# Mutating a nanobody against a P-II family nitrogen regulator

The target was the P-II family nitrogen regulator of Kiloniella laminariae.

Target sequence: MSDKKQPKLVVIITESVIETTLLTDLEVLGVKGFTISDVRGRGHRGTRAGEWGIDGNIRIEIVCGESLSDQILAFLEQKYYDNYAMITYCSDVSVIRPEKFLG

Starting nanobody, numbered sequentially along the chain: EVQLQASGGGLVQAGGSLRLSCAASGRNLVIPGMAWFRQAPGKEREFVTAILWYTGTTSYTDSVKGRFTISRDNAKNTVYLEMNSLKPEDTAVYYCATLKPGEYKEEYELSDVDYWGQGTQVTVSS

Co-folded model of the target and the binder:
Amino acid sequence: MSDKKQPKLVVIITESVIETTLLTDLEVLGVKGFTISDVRGRGHRGTRAGEWGIDGNIRIEIVCGESLSDQILAFLEQKYYDNYAMITYCSDVSVIRPEKFLG
Amino acid sequence: EVQLQASGGGLVQAGGSLRLSCAASGRNLVIPGMAWFRQAPGKEREFVTAILWYTGTTSYTDSVKGRFTISRDNAKNTVYLEMNSLKPEDTAVYYCATLKPGEYKEEYELSDVDYWGQGTQVTVSS
């Protein structure tokens, strides 16, 4: 079954220090476009991360298909969650010209 | 660069079983998915099965459904192909491959492949 029916928004909030490495990995997974913003906040720490400061955080937004969104979430859990402060969530979205965001 | 090392081929009688493995190596290894293709004598290379790396979602060509199972071990960067109820028409060189980035497909094409491994011969005798 194709996953082109329902665009997803993946949001990643994490430490700005890993921005370059994380974006490189996401591109290899198939992320073609994203929006990134600097944000402030306090969050829960992973098992191996140090203190998660209020400054120095980024929010990454990705619109993609369901299979890629599922891959991103599984990838982050396997490669990032143990070592970095990170919150990731996914929601259904409607977008104009959805075929541009589906692979 | 990704390097692929396949093993496990050989000669088996019809109805028998074989297990192929393919280990991936490389710097900063992030793989969207892996697949097996095969090429029988005198034929073009064709898709057999694929697995998306992080979700484990699989796809199979119709002729192997129910007989072949793809799986992966993320810690070892290794994909496996368990081949059961083998038939003479399964005789081929089997190639493991990494998939280019993208969304799930029910069948993958040669153009979807990023890196190819060396082939391993599977021969099923009657």
């Amino acid at each position: 079954m194709s996953d082109k029916k329902q665009p997803k928004l993946v949001v990643i909030i994490t430490e700005s220090v890993i921005e370059t490495t994380l974006l490189t990995d996401l591109e290899v997974l198939g992320v073609k476009g994203f929006t990134i913003s600097d944000v402030r906040g306090r969050g829960h720490r992973g098992t191996r991360a140090g203190e998660w400061g209020i400054d120095g955080n980024i929010r990454i937004e990705i619109v993609c298909g369901e299979s890629l969104s599922d891959q991103i979430l599984a990838f982050l859990e396997q490669k990032y969650y143990d070592n970095y402060a990170m919150i990731t969530y996914c929601s259904d979205v409607s977008v104009i010209r959805p075929e541009k965001f589906l692979g | 660069e990704v390097q692929l090392q396949a093993s496990g081929g050989g000669l088996v009688q019809a109805g028998g079983s074989l297990r192929l493995s393919c280990a991936a190596s490389g710097r900063n290894l992030v793989i969207p998915g892996m697949a097996w293709f095969r090429q029988a004598p005198g034929k073009e290379r064709e898709f057999v099965t694929a697995i998306l790396w992080y979700t484990g979602t699989t796809s199979y060509t119709d002729s192997v459904k129910g007989r072949f199972t793809i799986s992966r071990d993320n810690a070892k960067n290794t994909v496996y192909l368990e081949m059961n109820s083998l038939k003479p028409e399964d005789t081929a060189v089997y190639y493991c491959a990494t998939l280019k980035p993208g969304e799930y497909k029910e069948e993958y094409e040669l153009s979807d492949v990023d890196y190819w491994g060396q082939g391993t011969q599977v021969t099923v005798s009657s």

Every structure and binding effect described here was predicted by computation, not measured.

## 1. Y54L

Mutating the binder's CDR2 residue Y54 to leucine ranked far lower than the starting design. The tyrosine had rested against the target's helical residues L29, Q71, A74 and F75, while its backbone hydrogen-bonded to Q71 and Q78. With leucine, the complex could not be modelled reliably. Leucine is hydrophobic too, but probably lacked the breadth to cover this patch.

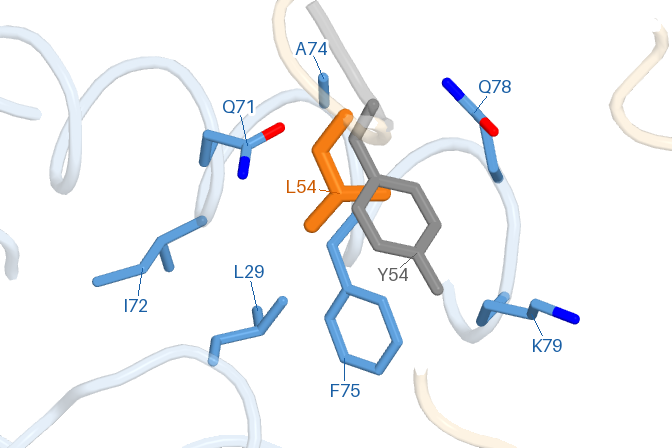
Y54L overlaid on the earlier pose near target L29, Q71, A74 and F75, with the old side chain gray, the new one orange and target residues blue. The close-ups each come from a single predicted structure, whose polar contacts are dashed; a bond that most other predictions lack is treated as absent in the text.

## 2. E103D

The CDR3 mutation E103D was inferior by the score. The glutamate had hydrogen-bonded to the backbone of target G65, S67 and L68, and to the S67 side chain, where a loop entered a helix. Aspartate only grazed target S67, L68, L102 and G103. It has the same charge but is one carbon shorter, so the loss was probably a matter of reach.

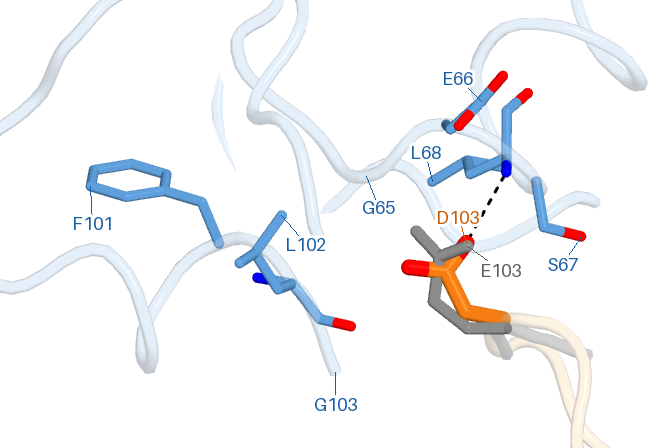
E103D with target G65, S67, L68, L102 and G103.

## 3. T55Y

T55Y, in CDR2, was predicted to be very harmful. The threonine had sat against target D70 and Q71, with a hydrogen bond from its backbone to Q71. The variant had no dependable placement on the target, perhaps because a large ring could not fit so close to the helix.

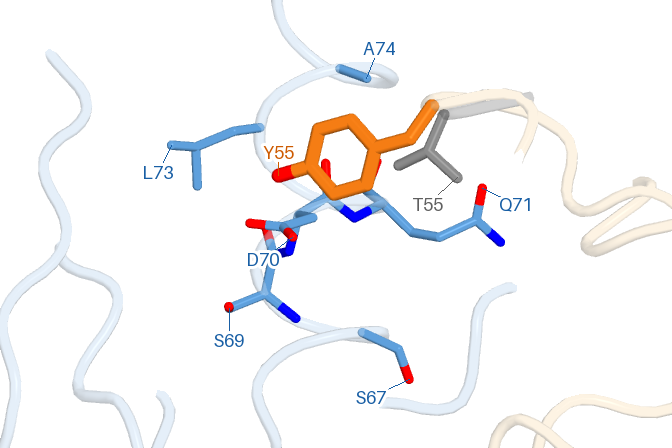
T55Y overlaid on the earlier pose, with target D70, Q71 and A74.

## 4. Y54Q

Glutamine at binder position 54 ranked far below the current lead, still the starting design. The tyrosine's contacts gave way to an uncertain binding mode. A flexible, polar amide was presumably a poor substitute for a flat ring beside the target's nonpolar L29, A74 and F75.

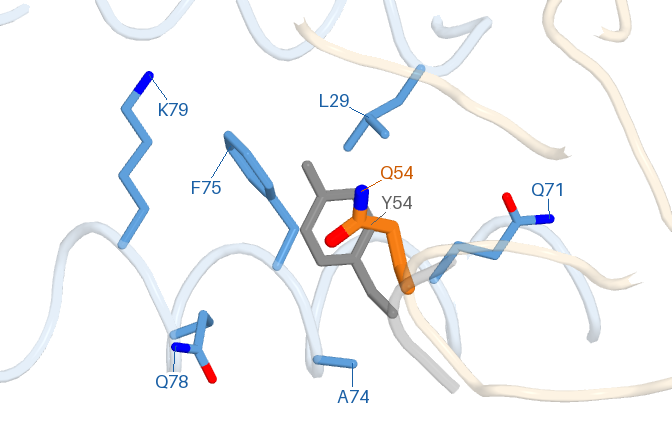
Y54Q with target L29, Q71, A74 and F75.

## 5. L29Q and T55N

Together, L29Q in CDR1 and T55N in CDR2 were inferior by the score. Binder L29 had only brushed target K79, and glutamine found no lasting partner. N55 preserved the threonine's contacts with target D70 and Q71.

Elsewhere, binder L52 lost contact with target Q71, P101 with target G30, and E103 its close fit against target G65. The loops may have shifted, but neither mutation could be blamed individually.

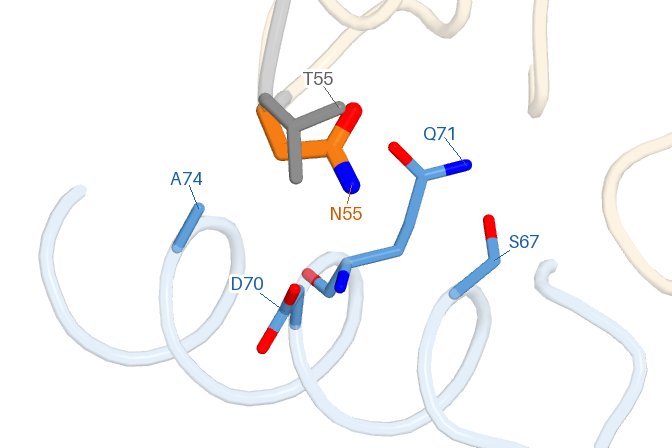
T55N with target S67, D70, Q71 and A74.

## 6. L29F and P32L

The CDR1 pair L29F and P32L ranked much lower than the current lead. Binder L29 had been peripheral, whereas P32 had touched target V28 and hydrogen-bonded through its backbone to Q71. No trustworthy complex emerged. Proline restricts the backbone, so removing it may have loosened the loop, though the added phenylalanine could also have been responsible.

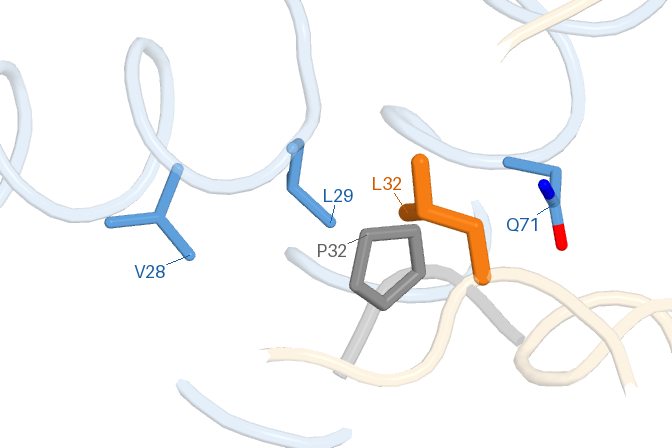
P32L with target V28, L29 and Q71.

## 7. V30I and L52Q

Combining V30I in CDR1 with L52Q in CDR2 ranked higher, and this variant became the current lead. I30 kept the valine's contacts with target D25, V28 and F75, but not with target L29. Q52 lay against target Q71, as leucine had, while binder P101 lost its contact with target V28.

These contacts did not explain the gain. Isoleucine offers more nonpolar surface, and glutamine may suit a polar neighbor, but the contributions were not separated.

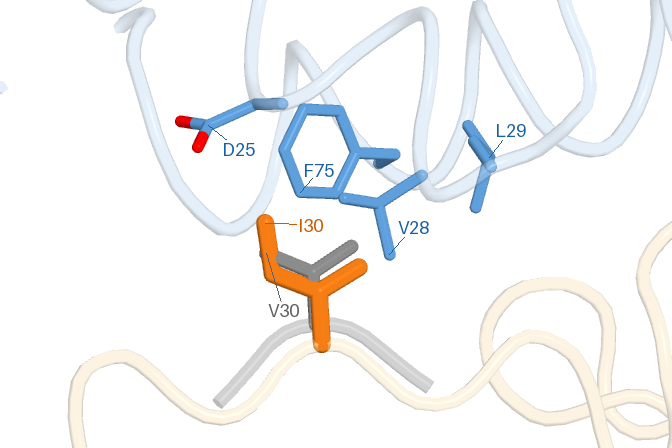
V30I with target D25, V28, L29 and F75.

## 8. I30W and P32D

I30W with P32D was predicted to be strongly harmful. In the current lead, I30 had nestled against target D25, V28 and F75, and the P32 backbone had bonded to Q71. The variant's position on the target was unresolved. Tryptophan may have been too bulky, or aspartate may have unsettled CDR1 by exchanging a rigid ring for a charge.

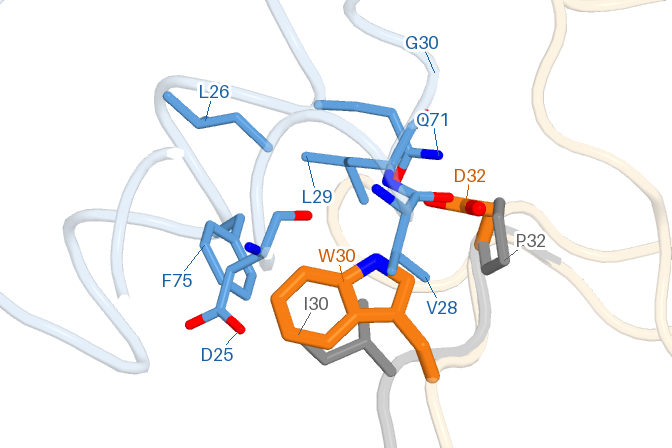
I30W and P32D overlaid on the earlier pose, with target D25, V28, Q71 and F75.

## 9. I30N

By the score, I30N in the binder was inferior to the current lead. Asparagine still touched target V28 but gave up D25 and F75, and binder P101 lost its contacts with target L29 and G30. Since asparagine is not much smaller than isoleucine, this suggested that the site favored a nonpolar side chain as well as a compact one.

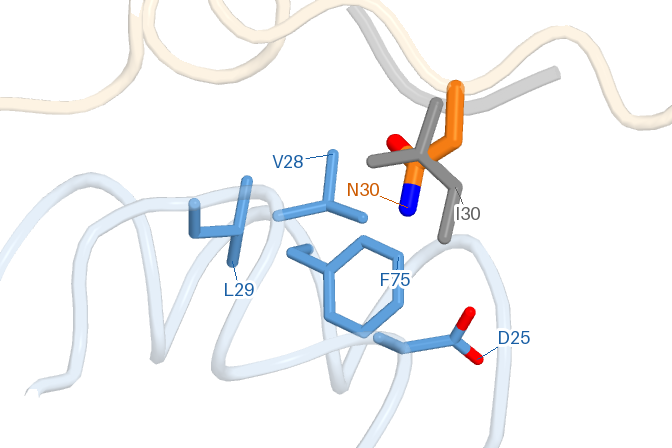
I30N with target D25, V28, L29 and F75.

## 10. Y54E

The binder mutation Y54E ranked far lower. Without the ring against target L29, A74 and F75, the modelled complex was again unreliable. Burying a carboxylate there would be costly, but uncharged replacements had also fared badly, so the missing ring was the likelier common cause.

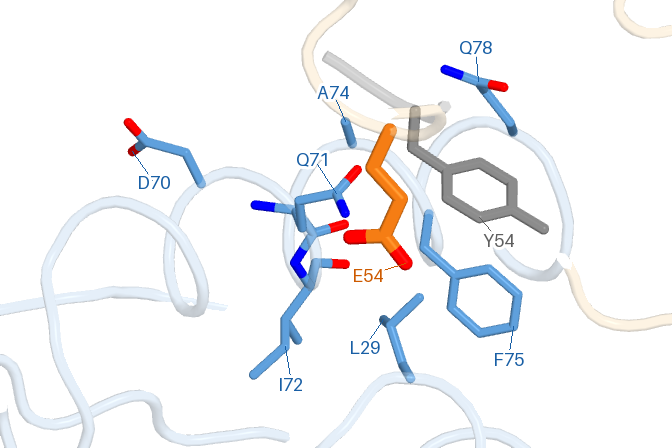
Y54E overlaid on the earlier pose, with target L29, Q71, A74 and F75.

## 11. I30R and T55R

Introducing I30R and T55R together gave a markedly inferior variant by the score. Binder I30 had adjoined target D25, and T55 target D70, so salt bridges might have seemed plausible. Yet no convincing complex formed in the prediction. Either arginine may have been too long for a site that had held a compact, branched residue.

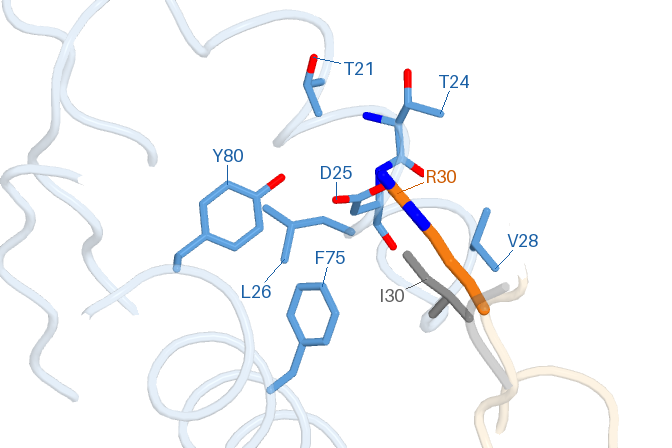
I30R overlaid on the earlier pose, with target D25, V28 and F75.

## 12. Y54S

Y54S in the binder was predicted to be severely harmful, and left the docking arrangement in doubt. Serine retains a hydroxyl group but cannot span the target surface from L29 to F75. With leucine, glutamine and glutamate all having ranked far lower too, the simplest inference was that this position needed tyrosine's size and aromatic shape.

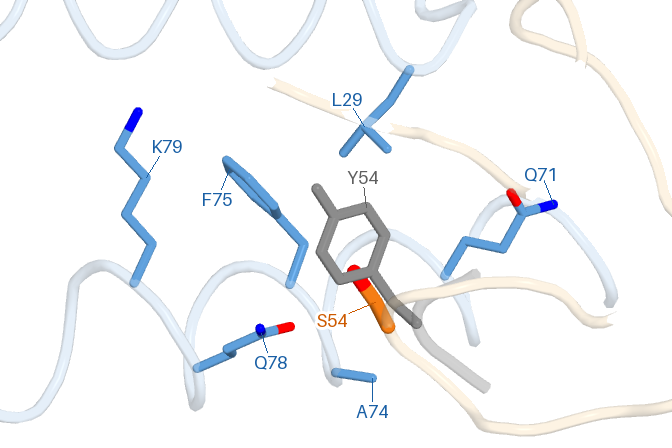
Y54S with target L29, Q71, A74 and F75.

## 13. P101G

The CDR3 mutation P101G was superior by the score and was carried forward. Proline had pressed against target L29 and G30, whereas glycine only skimmed V28, L29 and G30. However, neighboring binder G102 gained a backbone-to-backbone hydrogen bond with target L29, and binder P32 regained contact with target V28.

Glycine's flexibility probably let the loop settle differently. The variant ranked higher even though binder E103 lost its contact with target G65 and its bonds to the G65 and S67 backbone.

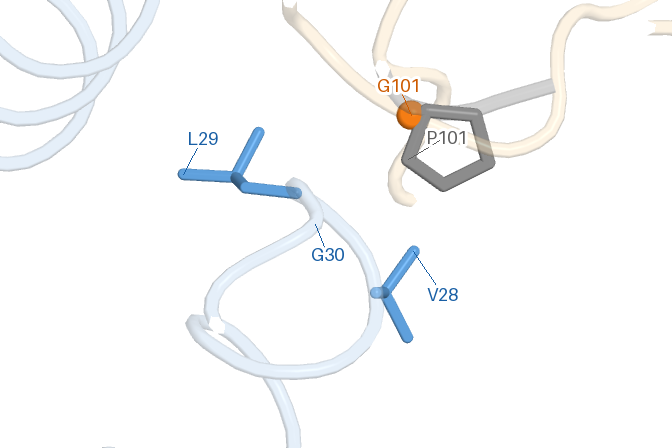
P101G with target V28, L29 and G30.

## 14. G33A

G33A in CDR1 was predicted to be helpful, making this variant the current lead. Neither glycine nor alanine made sustained contact with the target. Over in CDR3, however, E103 recovered its fit against target G65 and its hydrogen bonds to the G65 and S67 backbone. The effect was apparently indirect, with the added methyl group perhaps steadying the binder's loops.

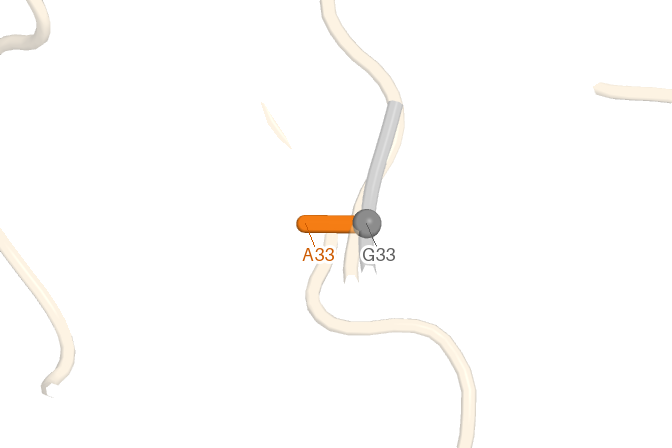
G33A, with no target residue close enough to be drawn.

## 15. P32Q and G102T

Pairing P32Q in CDR1 with G102T in CDR3 ranked far below the current lead. Binder P32 had contacted target V28 and L29 and bonded through its backbone to Q71, while G102 had bonded to the target L29 backbone. The variant could not be placed with any certainty. Proline and glycine both have unusual backbone preferences, so either replacement could have distorted its loop.

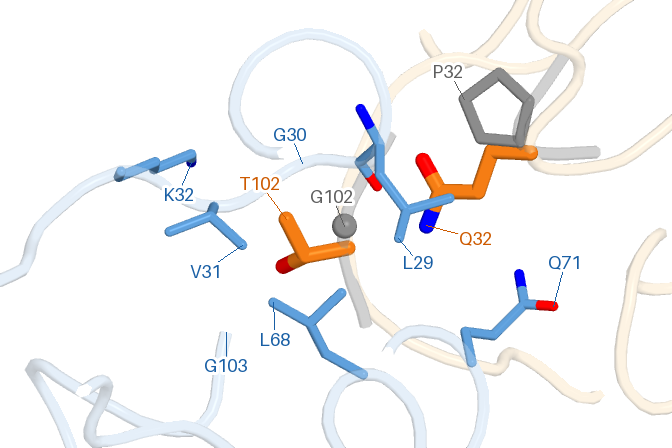
P32Q and G102T with target L29, G30, L68 and Q71.

## 16. Q52S

Q52S in CDR2 was predicted to be harmless, ranking about level with the current lead, and was not kept. Glutamine had leaned on target Q71, which the shorter serine scarcely reached. That side-chain contact therefore seemed to contribute little.

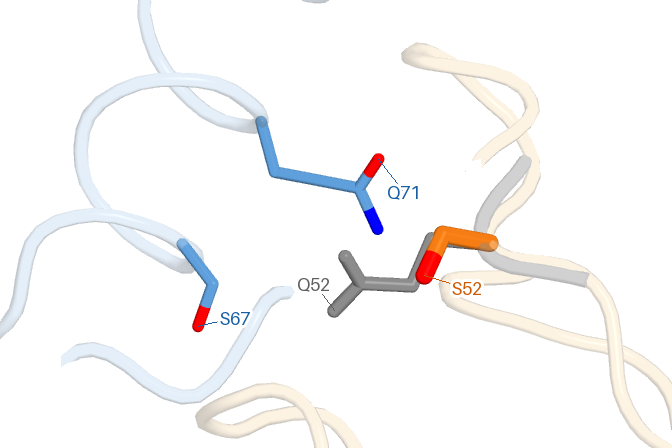
Q52S with target S67 and Q71.

## The final design and what the predictions favor

The best design was variant 14, carrying V30I, G33A, L52Q and P101G. It ranked far higher than the start, and its interface was predicted with confidence.

Final sequence: EVQLQASGGGLVQAGGSLRLSCAASGRNLIIPAMAWFRQAPGKEREFVTAIQWYTGTTSYTDSVKGRFTISRDNAKNTVYLEMNSLKPEDTAVYYCATLKGGEYKEEYELSDVDYWGQGTQVTVSS

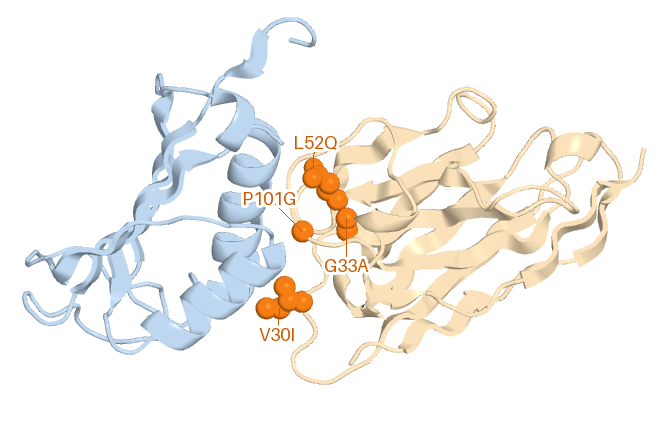
The whole final complex, with the target pale blue, the binder pale orange and side chains that differ from the start as orange spheres.

The predictions favored tyrosine at binder position 54, covering target L29, Q71, A74 and F75, and a compact hydrophobic residue at 30, against target D25, V28 and F75. At binder position 103, they favored glutamate, long enough to hydrogen-bond to the backbone of target G65, S67 and L68.

The binder's backbone also carried the modelled interface: P32, Y54 and T55 bonded to target Q71, G102 to target L29, and Y104 to target S67. Glycine at binder position 101 and alanine at 33 were favored, probably through loop shape, while position 52 accepted glutamine or serine.

The predictions argued against nonaromatic replacements for binder Y54, aspartate at 103, asparagine at 30 and tyrosine at 55. Tryptophan at 30, arginine at 30 or 55, and replacements for P32 or G102 also warranted caution, although these appeared only in double mutants.